Nanobody designs against a helicase-associated domain-containing protein from Emiliania huxleyi

The starting design is a 118-residue nanobody that lies against a largely helical target, using all three CDRs and part of its framework. Structures and outcomes here are computed rather than measured, so every effect on binding is a prediction.

Target, the E. huxleyi protein or a domain of it: RWASRQRMLRRTGALSDSMVDELDELGFVWDPLMHAWEQRLEELEAFAAENGHASPPVDYAQSPGLPAWVARQRVLHKRGELLSARREALEQLGFEFDPSSAKWEQ

Starting design: QVQLVESGGGLVQPGGSLRLSCAASGFTFSDYIMNWYRQVPGQGLEWVTSILQDGDPFYADSVKGRFTVSRDNPKSTVSLQMNSLKPEDTGVYYCMALRFEGEFSIHWGQGTQVTVSS

Structure prediction before any mutation:
Amino acid sequence: RWASRQRMLRRTGALSDSMVDELDELGFVWDPLMHAWEQRLEELEAFAAENGHASPPVDYAQSPGLPAWVARQRVLHKRGELLSARREALEQLGFEFDPSSAKWEQ
Amino acid sequence: QVQLVESGGGLVQPGGSLRLSCAASGFTFSDYIMNWYRQVPGQGLEWVTSILQDGDPFYADSVKGRFTVSRDNPKSTVSLQMNSLKPEDTGVYYCMALRFEGEFSIHWGQGTQVTVSS
């Protein structure tokens, strides 16, 4: 899991090399940021494996913050602000970025 | 104009408490991860704590259990409650705003001095 995360950061270019160098020179600690997002992704992976879709209900007791986190990813995507590596990770789960458009097509 | 203004620093005895505040303006505060760093003489900047946009906090091991970070998105403020202060907590404390989503952005405050001395 750690090795997969490091490969994702390096290969997908979530940040440019110059931005990484700037933060490293400032003593920035990466692990809290990467762990927080990765933890939510893992929670969504577990939900999707169990339920066959990636849209947890608002009252999901096993991870009460997960539905709000999902909603934030959709907002960021609609703004064009979701980092490409993060968008790709959500796509691999069958994540629905625009549930209202899916309704329209039915 | 982007501004981050720290306040609440001062001189305190070991075991005492201080509450730092950082007031933000000129950017969409709720889109930023907020951070506290400290400048310890001769050691460079040290990460102290981060708080995500929705209030999830993270702490360096050296301050965990003693410091509490919080944010008030409607008021565009982040606060740091520092309890059980030690001489090694002495330094200049900087507020830093970080955004990854959309355009990458970092903003720094000018710092507030915290001195823990008997």
């Amino acid at each position: 899991r750690w090795a997969s995360r490091q490969r994702m950061l390096r290969r997908t270019g979530a940040l440019s090399d110059s931005m990484v160098d700037e933060l490293d020179e400032l003593g920035f600690v990466w692990d809290p940021l990467m762990h927080a997002w990765e933890q939510r992704l893992e929670e969504l992976e577990a939900f999707a494996a169990e339920n066959g879709h990636a849209s947890p209900p608002v009252d999901y007791a096993q991870s009460p913050g997960l539905p709000a986190w999902v909603a934030r990813q959709r907002v960021l995507h609609k703004r064009g602000e979701l980092l490409s590596a993060r968008r790709e990770a959500l796509e691999q789960l069958g994540f629905e970025f625009d549930p209202s458009s899916a309704k329209w097509e039915q | 104009q982007v501004q981050l203004v720290e306040s609440g620093g001062g001189l305190v005895q070991p075991g005492g408490s201080l509450r730092l505040s950082c007031a933000a303006s000129g950017f969409t505060f709720s889109d930023y991860i907020m951070n506290w760093y400290r400048q310890v003489p001769g050691q460079g900047l040290e990460w102290v704590t981060s708080i995500l946009q929705d209030g999830d906090p993270f702490y360096a091991d050296s301050v965990k259990g003693r410091f509490t970070v919080s944010r008030d998105n409607p008021k565009s403020t982040v606060s740091l409650q520092m309890n059980s202060l030690k001489p090694e907590d002495t330094g200049v404390y900087y507020c830093m705003a970080l955004r990854f989503e959309g355009e990458f952005s970092i903003h720094w405050g000018q710092g507030t001095q915290v001195t823990v001395s008997s």

Numbering is sequential along each chain, without an antibody scheme. The binder's CDR3 covers a hydrophobic patch that includes target L15, M19, L23, F28 and W30, while its framework meets target L26, F28, V29 and P32. Salt bridges link the CDRs to target R40, R72, R79, E81 and R86. This design is the current lead until another surpasses it.

1. I33V in CDR1 shortens a side chain resting on target L33, and F104I in CDR3 replaces a ring lying against target L15, M19 and L23. I33V with F104I: a worse binder, by prediction. The design has no reliable pose, so contacts cannot explain the result, and both replacements are dropped.

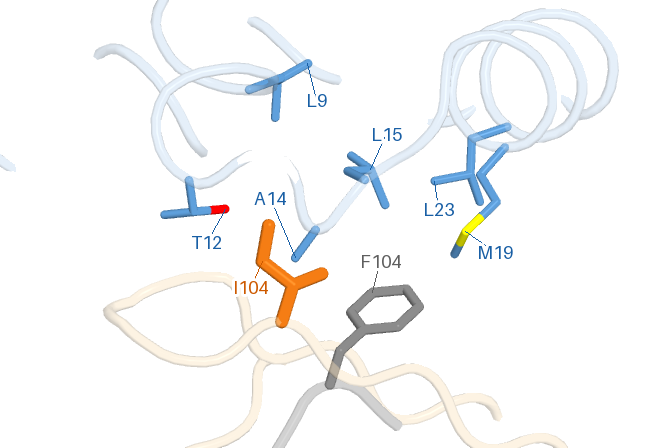
F104I near target L15, M19 and L23, with the old side chain in gray, the new one in orange and target residues in blue. The close-ups each come from a single predicted structure, whose polar contacts are dashed; the text counts only contacts that most of the models share.

2. R99L removes a CDR3 charge that pairs with target E81 but sits near the like-charged R79, and I106L reshapes a contact with target L23. Computed for this pair: weaker binding to the target. Losing the salt bridge may contribute, though the binder's placement is too uncertain to tell.

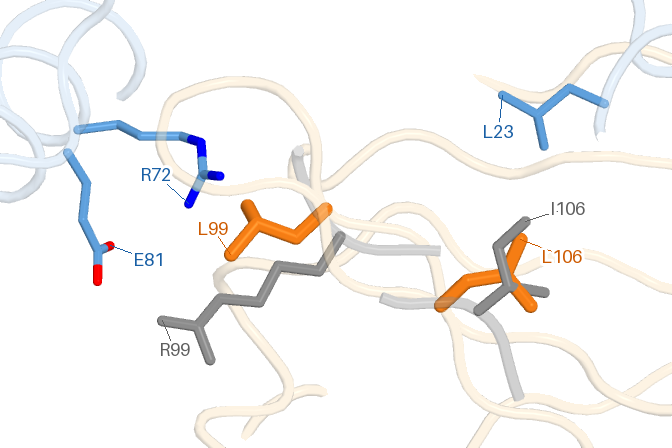
R99L and I106L with target L23, R72 and E81.

3. N35I changes a CDR1 residue that grazes target F28, while F104D puts an acid where the ring meets target L15, M19 and L23. The variant shows reduced predicted binding. A charge would generally suit that nonpolar patch poorly, but there is no dependable pose and neither replacement is tested alone.

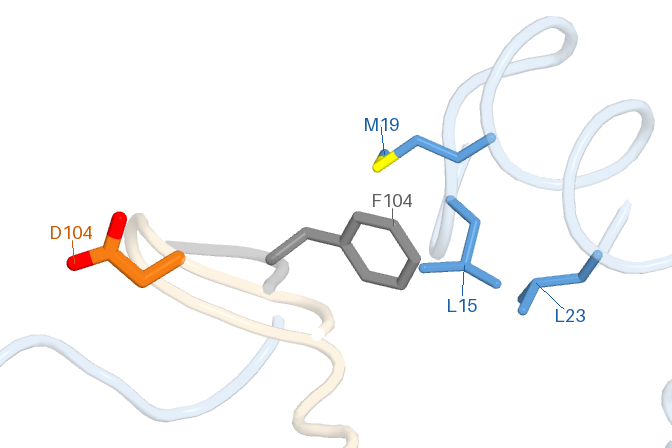
F104D laid onto the starting pose, beside target L15, M19 and L23.

4. L98V, F100W and E101N all fall in CDR3. Binder L98 touches target F28, F100 touches target L15, W30 and L33, and E101 meets target L76 and pairs with R86. The three together: a worse binder in the model. No clear pose emerges to separate the effects of size and charge.

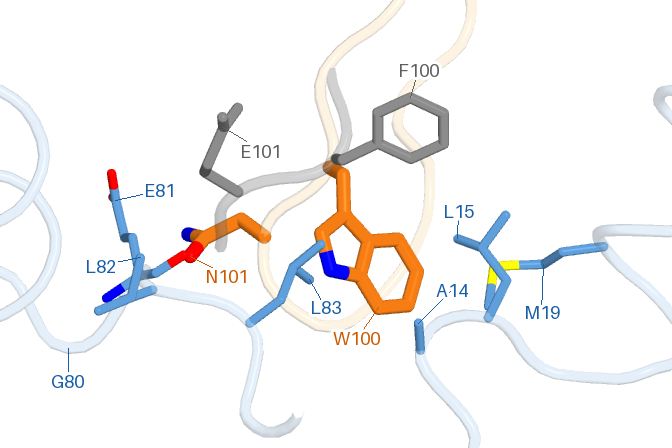
F100W and E101N laid onto the starting pose, near target L15, M19, E81 and L83.

5. F58R puts a charge in place of a CDR2 ring lying on target P32 and A36. With it, F100W enlarges the residue on target L15, W30 and L33, and E101F removes the acid paired with target R86. Computed for this set: weaker binding. The new contacts are uncertain, leaving the cause open.

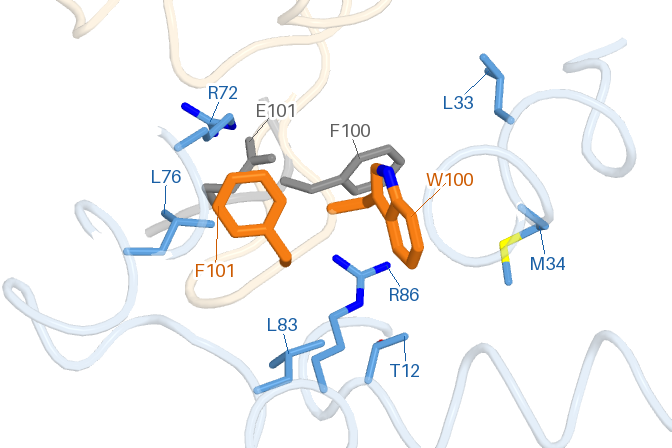
F100W and E101F with target T12, L33, R72, L76 and R86.

6. S50Y enlarges a CDR2 serine that has no stable target contact, and F104G removes the side chain on target L15, M19 and L23. The variant shows greatly improved predicted binding and becomes the current lead. Binder Y50 lies against target F28 and V29 and hydrogen-bonds to the V29 backbone, while G104 only brushes target A14 and M19. The tyrosine plausibly anchors the binder on this target loop, though glycine may also help by letting CDR3 relax.

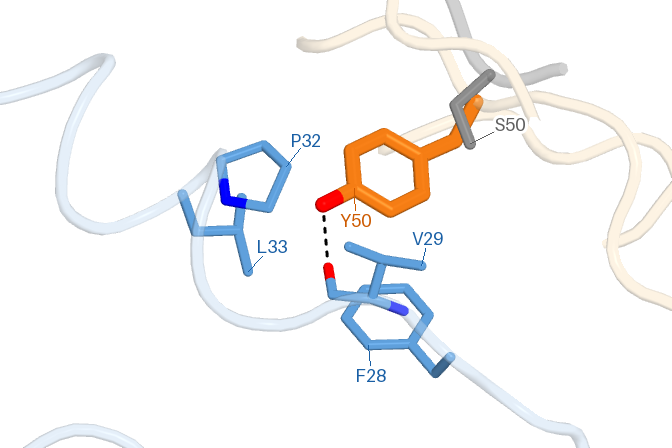
S50Y with target F28, V29, P32 and L33.

7. M96Y places a ring at a CDR3 position that now only grazes target L23. M96Y: a worse binder, as modeled. The tyrosine reaches target L23 and L26, but binder I106 loses its contact with L23, suggesting that the ring crowds out existing packing.

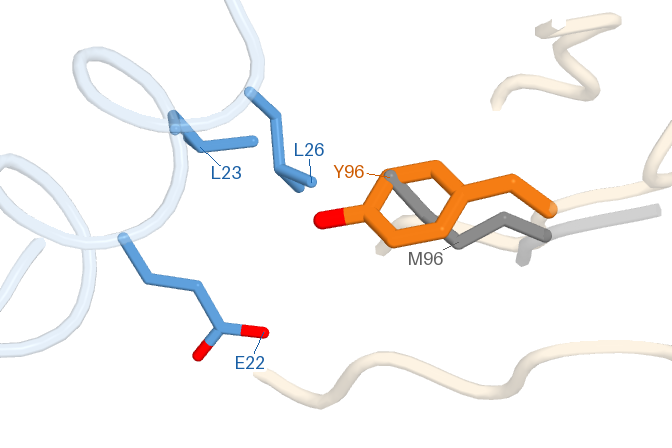
M96Y with target E22, L23 and L26.

8. I33L moves the branch point of the CDR1 side chain resting on target L33. Computed for I33L: essentially unaltered binding, so the current lead keeps isoleucine. The leucine meets target F28 instead, and binder D54 loses contact with target W69. The gains and losses appear to balance.

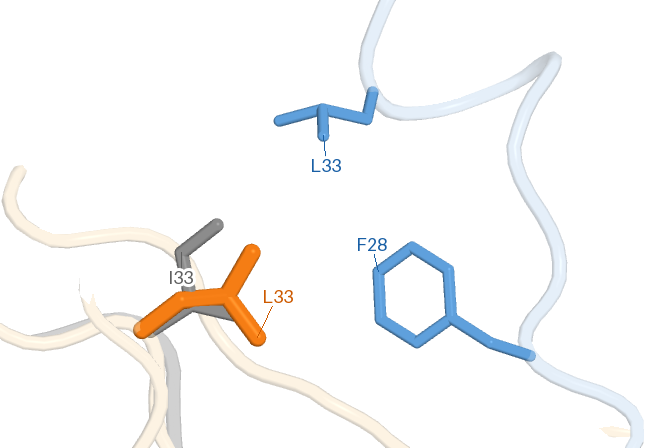
Binder I33L with target F28 and L33.

9. L52I and Q53D alter CDR2 residues lying on target L33 and R72, respectively, and G102R replaces a CDR3 glycine that skims target A14 and E81. The variant shows sharply reduced predicted binding. Binder I52 hardly reaches target L33, D53 and R102 hold no lasting contact, and E101 loses a salt bridge it had formed with target R72. Looser contact around L33 and R72 is a likely cause, though no single replacement can be blamed.

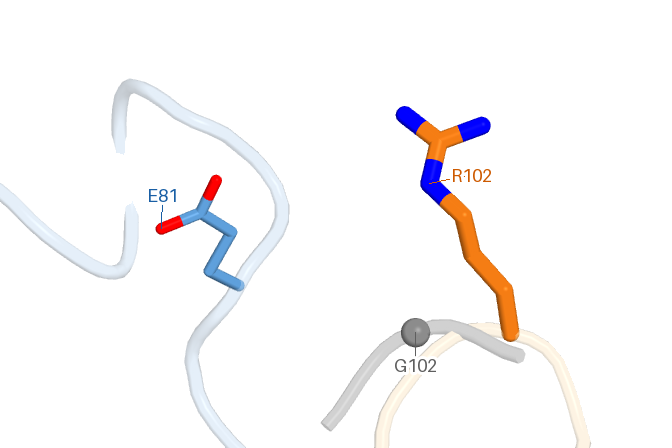
G102R with target E81.

10. I33V trims the side chain on target L33, this time alongside S105N at a CDR3 position that brushes target M19. I33V with S105N: a predicted worse binder. Binder N105 settles on target M19, but V33 nearly loses target L33, and contacts of binder D54 with target W69 and binder F100 with target F28 disappear. The lost packing seems to outweigh the gain.

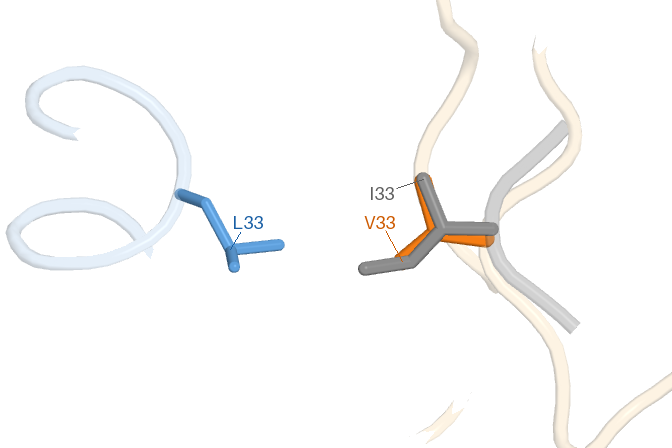
Binder I33V with target L33.

11. Y50S removes the tyrosine bound to target F28 and V29, and F58V shrinks the residue on target P32. Computed for this pair: much weaker binding. No trustworthy pose results, but the outcome fits the idea that one or both rings hold CDR2 on this stretch of the target.

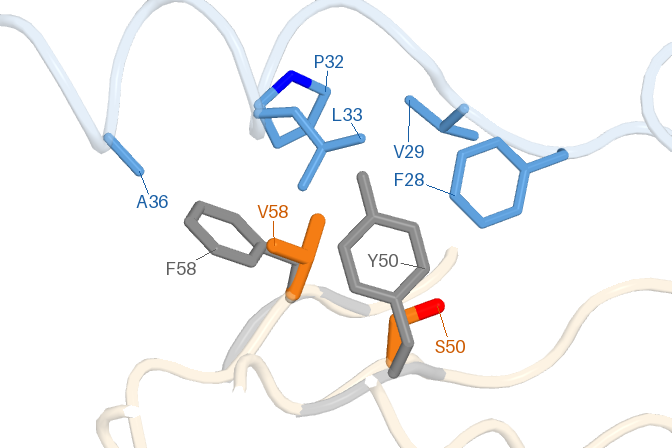
Y50S and F58V laid onto the current lead's pose, with target F28, V29 and P32.

12. S30Q in CDR1 and S105W in CDR3 enlarge serines that lightly touch target R72 and M19, respectively. The variant shows greatly reduced binding in the model. Binder Q30 finds no stable partner, and W105 still only grazes target M19. Binder L45 and D54 lose target L26 and W69, so the added bulk may shift the binder without adding useful contact.

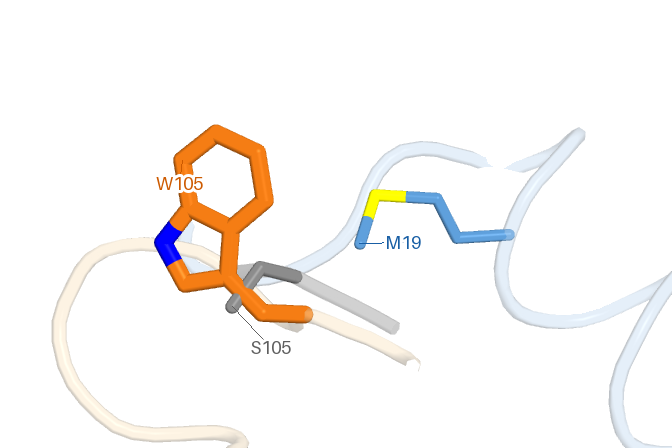
S105W with target M19.

13. D54W replaces a CDR2 acid that pairs with target R40 and touches target W69. D54W: a better binder by prediction, and now the current lead. The tryptophan lies against target A68 and W69. Its broad ring probably gains enough on this helix to outweigh the lost salt bridge and a lost contact between binder L45 and target L26.

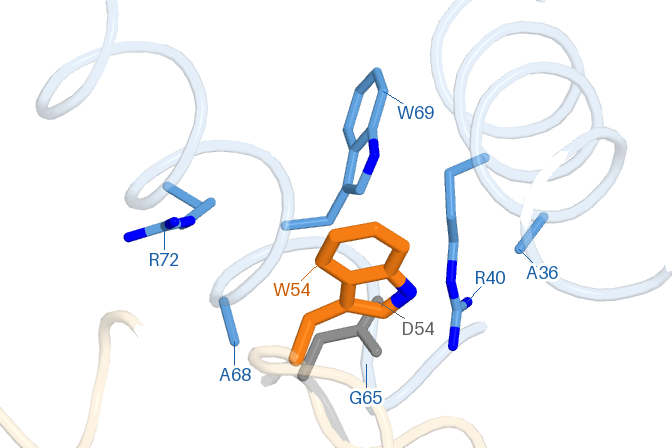
D54W with target R40, A68, W69 and R72.

14. L98Y enlarges the CDR3 leucine seated on target L23 and F28. Computed for L98Y: much weaker binding. Tyrosine touches the same residues, so the contacts do not explain the drop. Its bulk or its hydroxyl may fit this nonpolar site poorly.

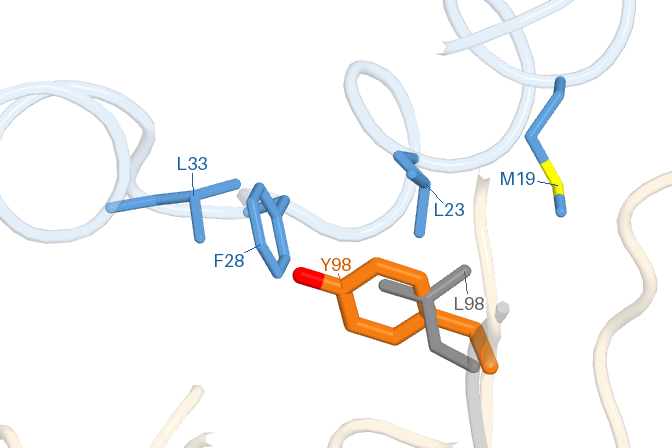
L98Y with target M19, L23, F28 and L33.

15. Q53E adds a charge to the residue lying on target R72. F100M replaces the ring on target L15, L23, F28, W30 and L33, and I106Y enlarges the residue on target E22 and L23. The variant shows improved predicted binding, and all three replacements enter the current lead. Binder E53 forms a salt bridge with target R72, M100 fits against target T12, L15, W30 and L33, and Y106 meets target M19 and hydrogen-bonds to E22. The new polar pairings may drive the gain, but their shares cannot be separated.

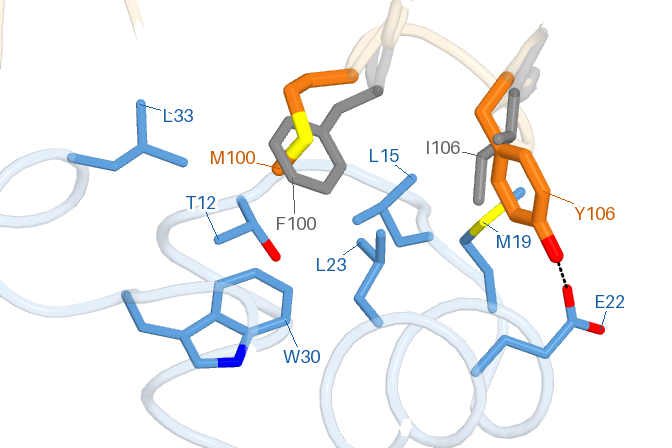
F100M and I106Y with target T12, L15, M19, E22, W30 and L33.

16. W54E puts an acid in place of the ring that now spans target A68, W69 and R72. W54E: an expected worse binder. Glutamate still touches A68 and W69 but no longer rests on R72, whose hydrogen bond involving the backbone shifts from binder D31 to S30. A narrow, charged side chain probably covers this surface less well.

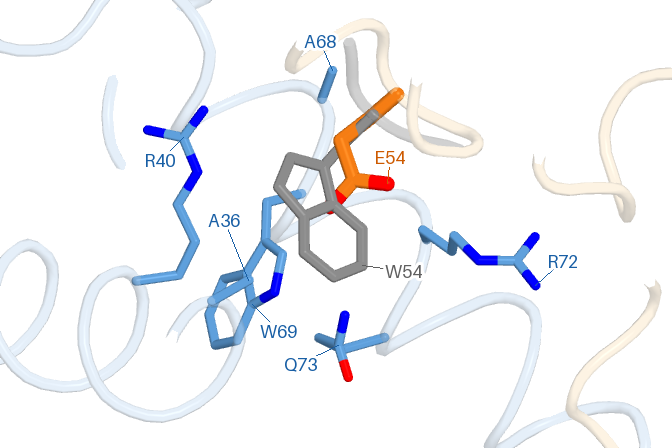
W54E with target R40, A68, W69 and R72.

17. I33F enlarges the residue on target L33, and R99L removes the salt bridge to target E81. Y50S takes away packing on target F28 and V29, along with hydrogen bonds to the target backbone at V29 and L33. Computed for these three: far weaker binding. Binder F33 keeps its contact, but S50 has no steady partner, L99 only skims target L15, and E53 no longer pairs with target R72. Loss of the tyrosine is a likely contributor, as in design 11, though again it is not isolated.

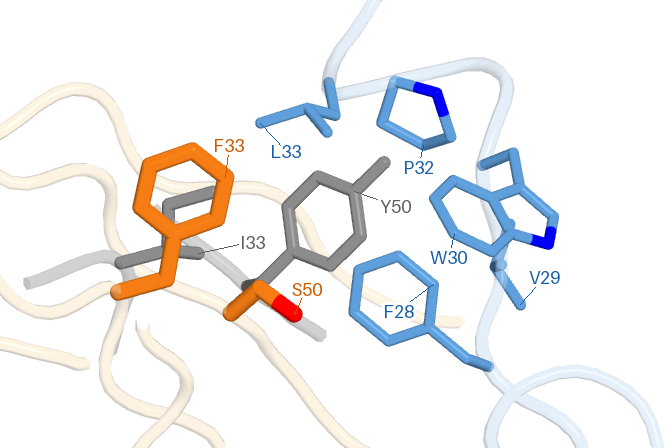
Y50S and I33F with target F28, V29, P32 and L33.

18. E53N and E101D alter two acids paired with target R72, the latter also touching target L76 and E81. W54D removes the ring on target A68, W69 and R72. The variant shows greatly reduced predicted binding. Its pose is unresolved, so a weakened hold around target R72 is only a guess.

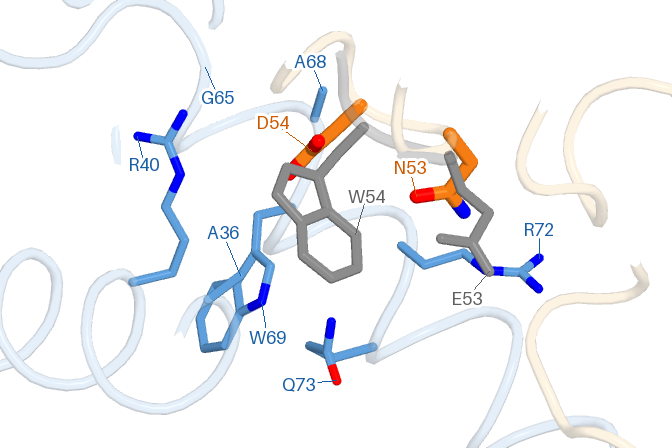
W54D and E53N laid onto the current lead's pose, near target R40, A68, W69 and R72.

19. W54D alone returns aspartate to the position covering target A68, W69 and R72. W54D: a worse binder in the model. Aspartate regains the salt bridge to target R40 and touches A68 and W69, but not R72. Binder D31 and Y50 lose hydrogen bonds to target R72 and L33, and M100 loses target T12. As in designs 13 and 16, aromatic coverage appears to be worth more here than charge.

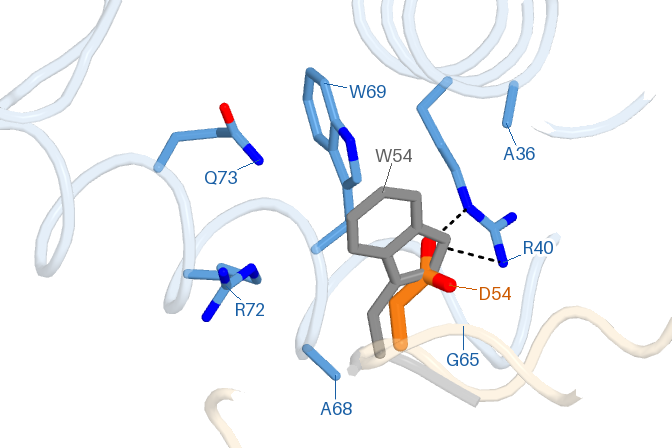
W54D with target R40, A68, W69 and R72.

The best design overall is design 15, which carries S50Y, Q53E, D54W, F100M, F104G and I106Y. It is predicted to bind far better than the start, and its interface is modeled with confidence.

Final sequence: QVQLVESGGGLVQPGGSLRLSCAASGFTFSDYIMNWYRQVPGQGLEWVTYILEWGDPFYADSVKGRFTVSRDNPKSTVSLQMNSLKPEDTGVYYCMALRMEGEGSYHWGQGTQVTVSS

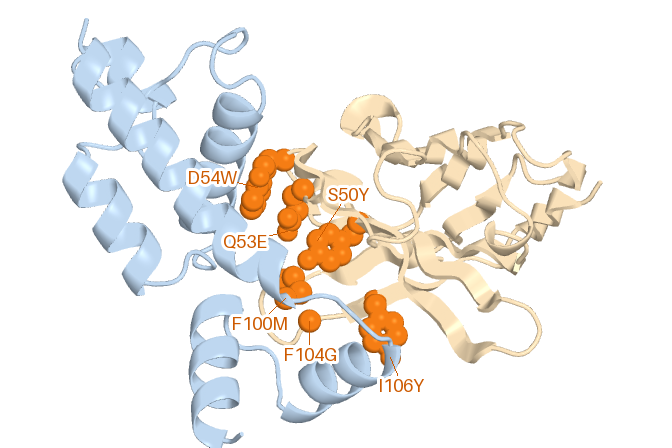
The final complex, with the target in pale blue, the binder in pale orange and side chains that differ from the start as orange spheres.

The predictions favor aromatic side chains at two CDR2 positions. Tryptophan at binder 54, over target A68, W69 and R72, has the clearest support, since it beats both acids in single replacements. Tyrosine at 50 combines packing on target F28 and V29 with hydrogen bonds to the target backbone, although it is only ever changed alongside other residues. Acids at binder 31, 53 and 101 surround target R72, while binder D56 and R99 pair with target R40 and E81.

On the hydrophobic patch, the predictions favor fit over bulk: leucine at binder 98 and, as part of a group of replacements, methionine at 100 and a tyrosine at 106 that reaches target E22. Binder 33 accepts isoleucine or leucine, and 104 can be glycine, at least alongside Y50. The best design also retains binder L52 and F58 on target L33 and P32, and framework Y37, W47 and W108 on target L26 and V29.

The predictions argue against tyrosine at binder 96 or 98 and against an acid at 54. With less certainty, because the replacements come in groups, they also disfavor serine at 50, valine at 33, leucine at 99 and tryptophan at 100 or 105.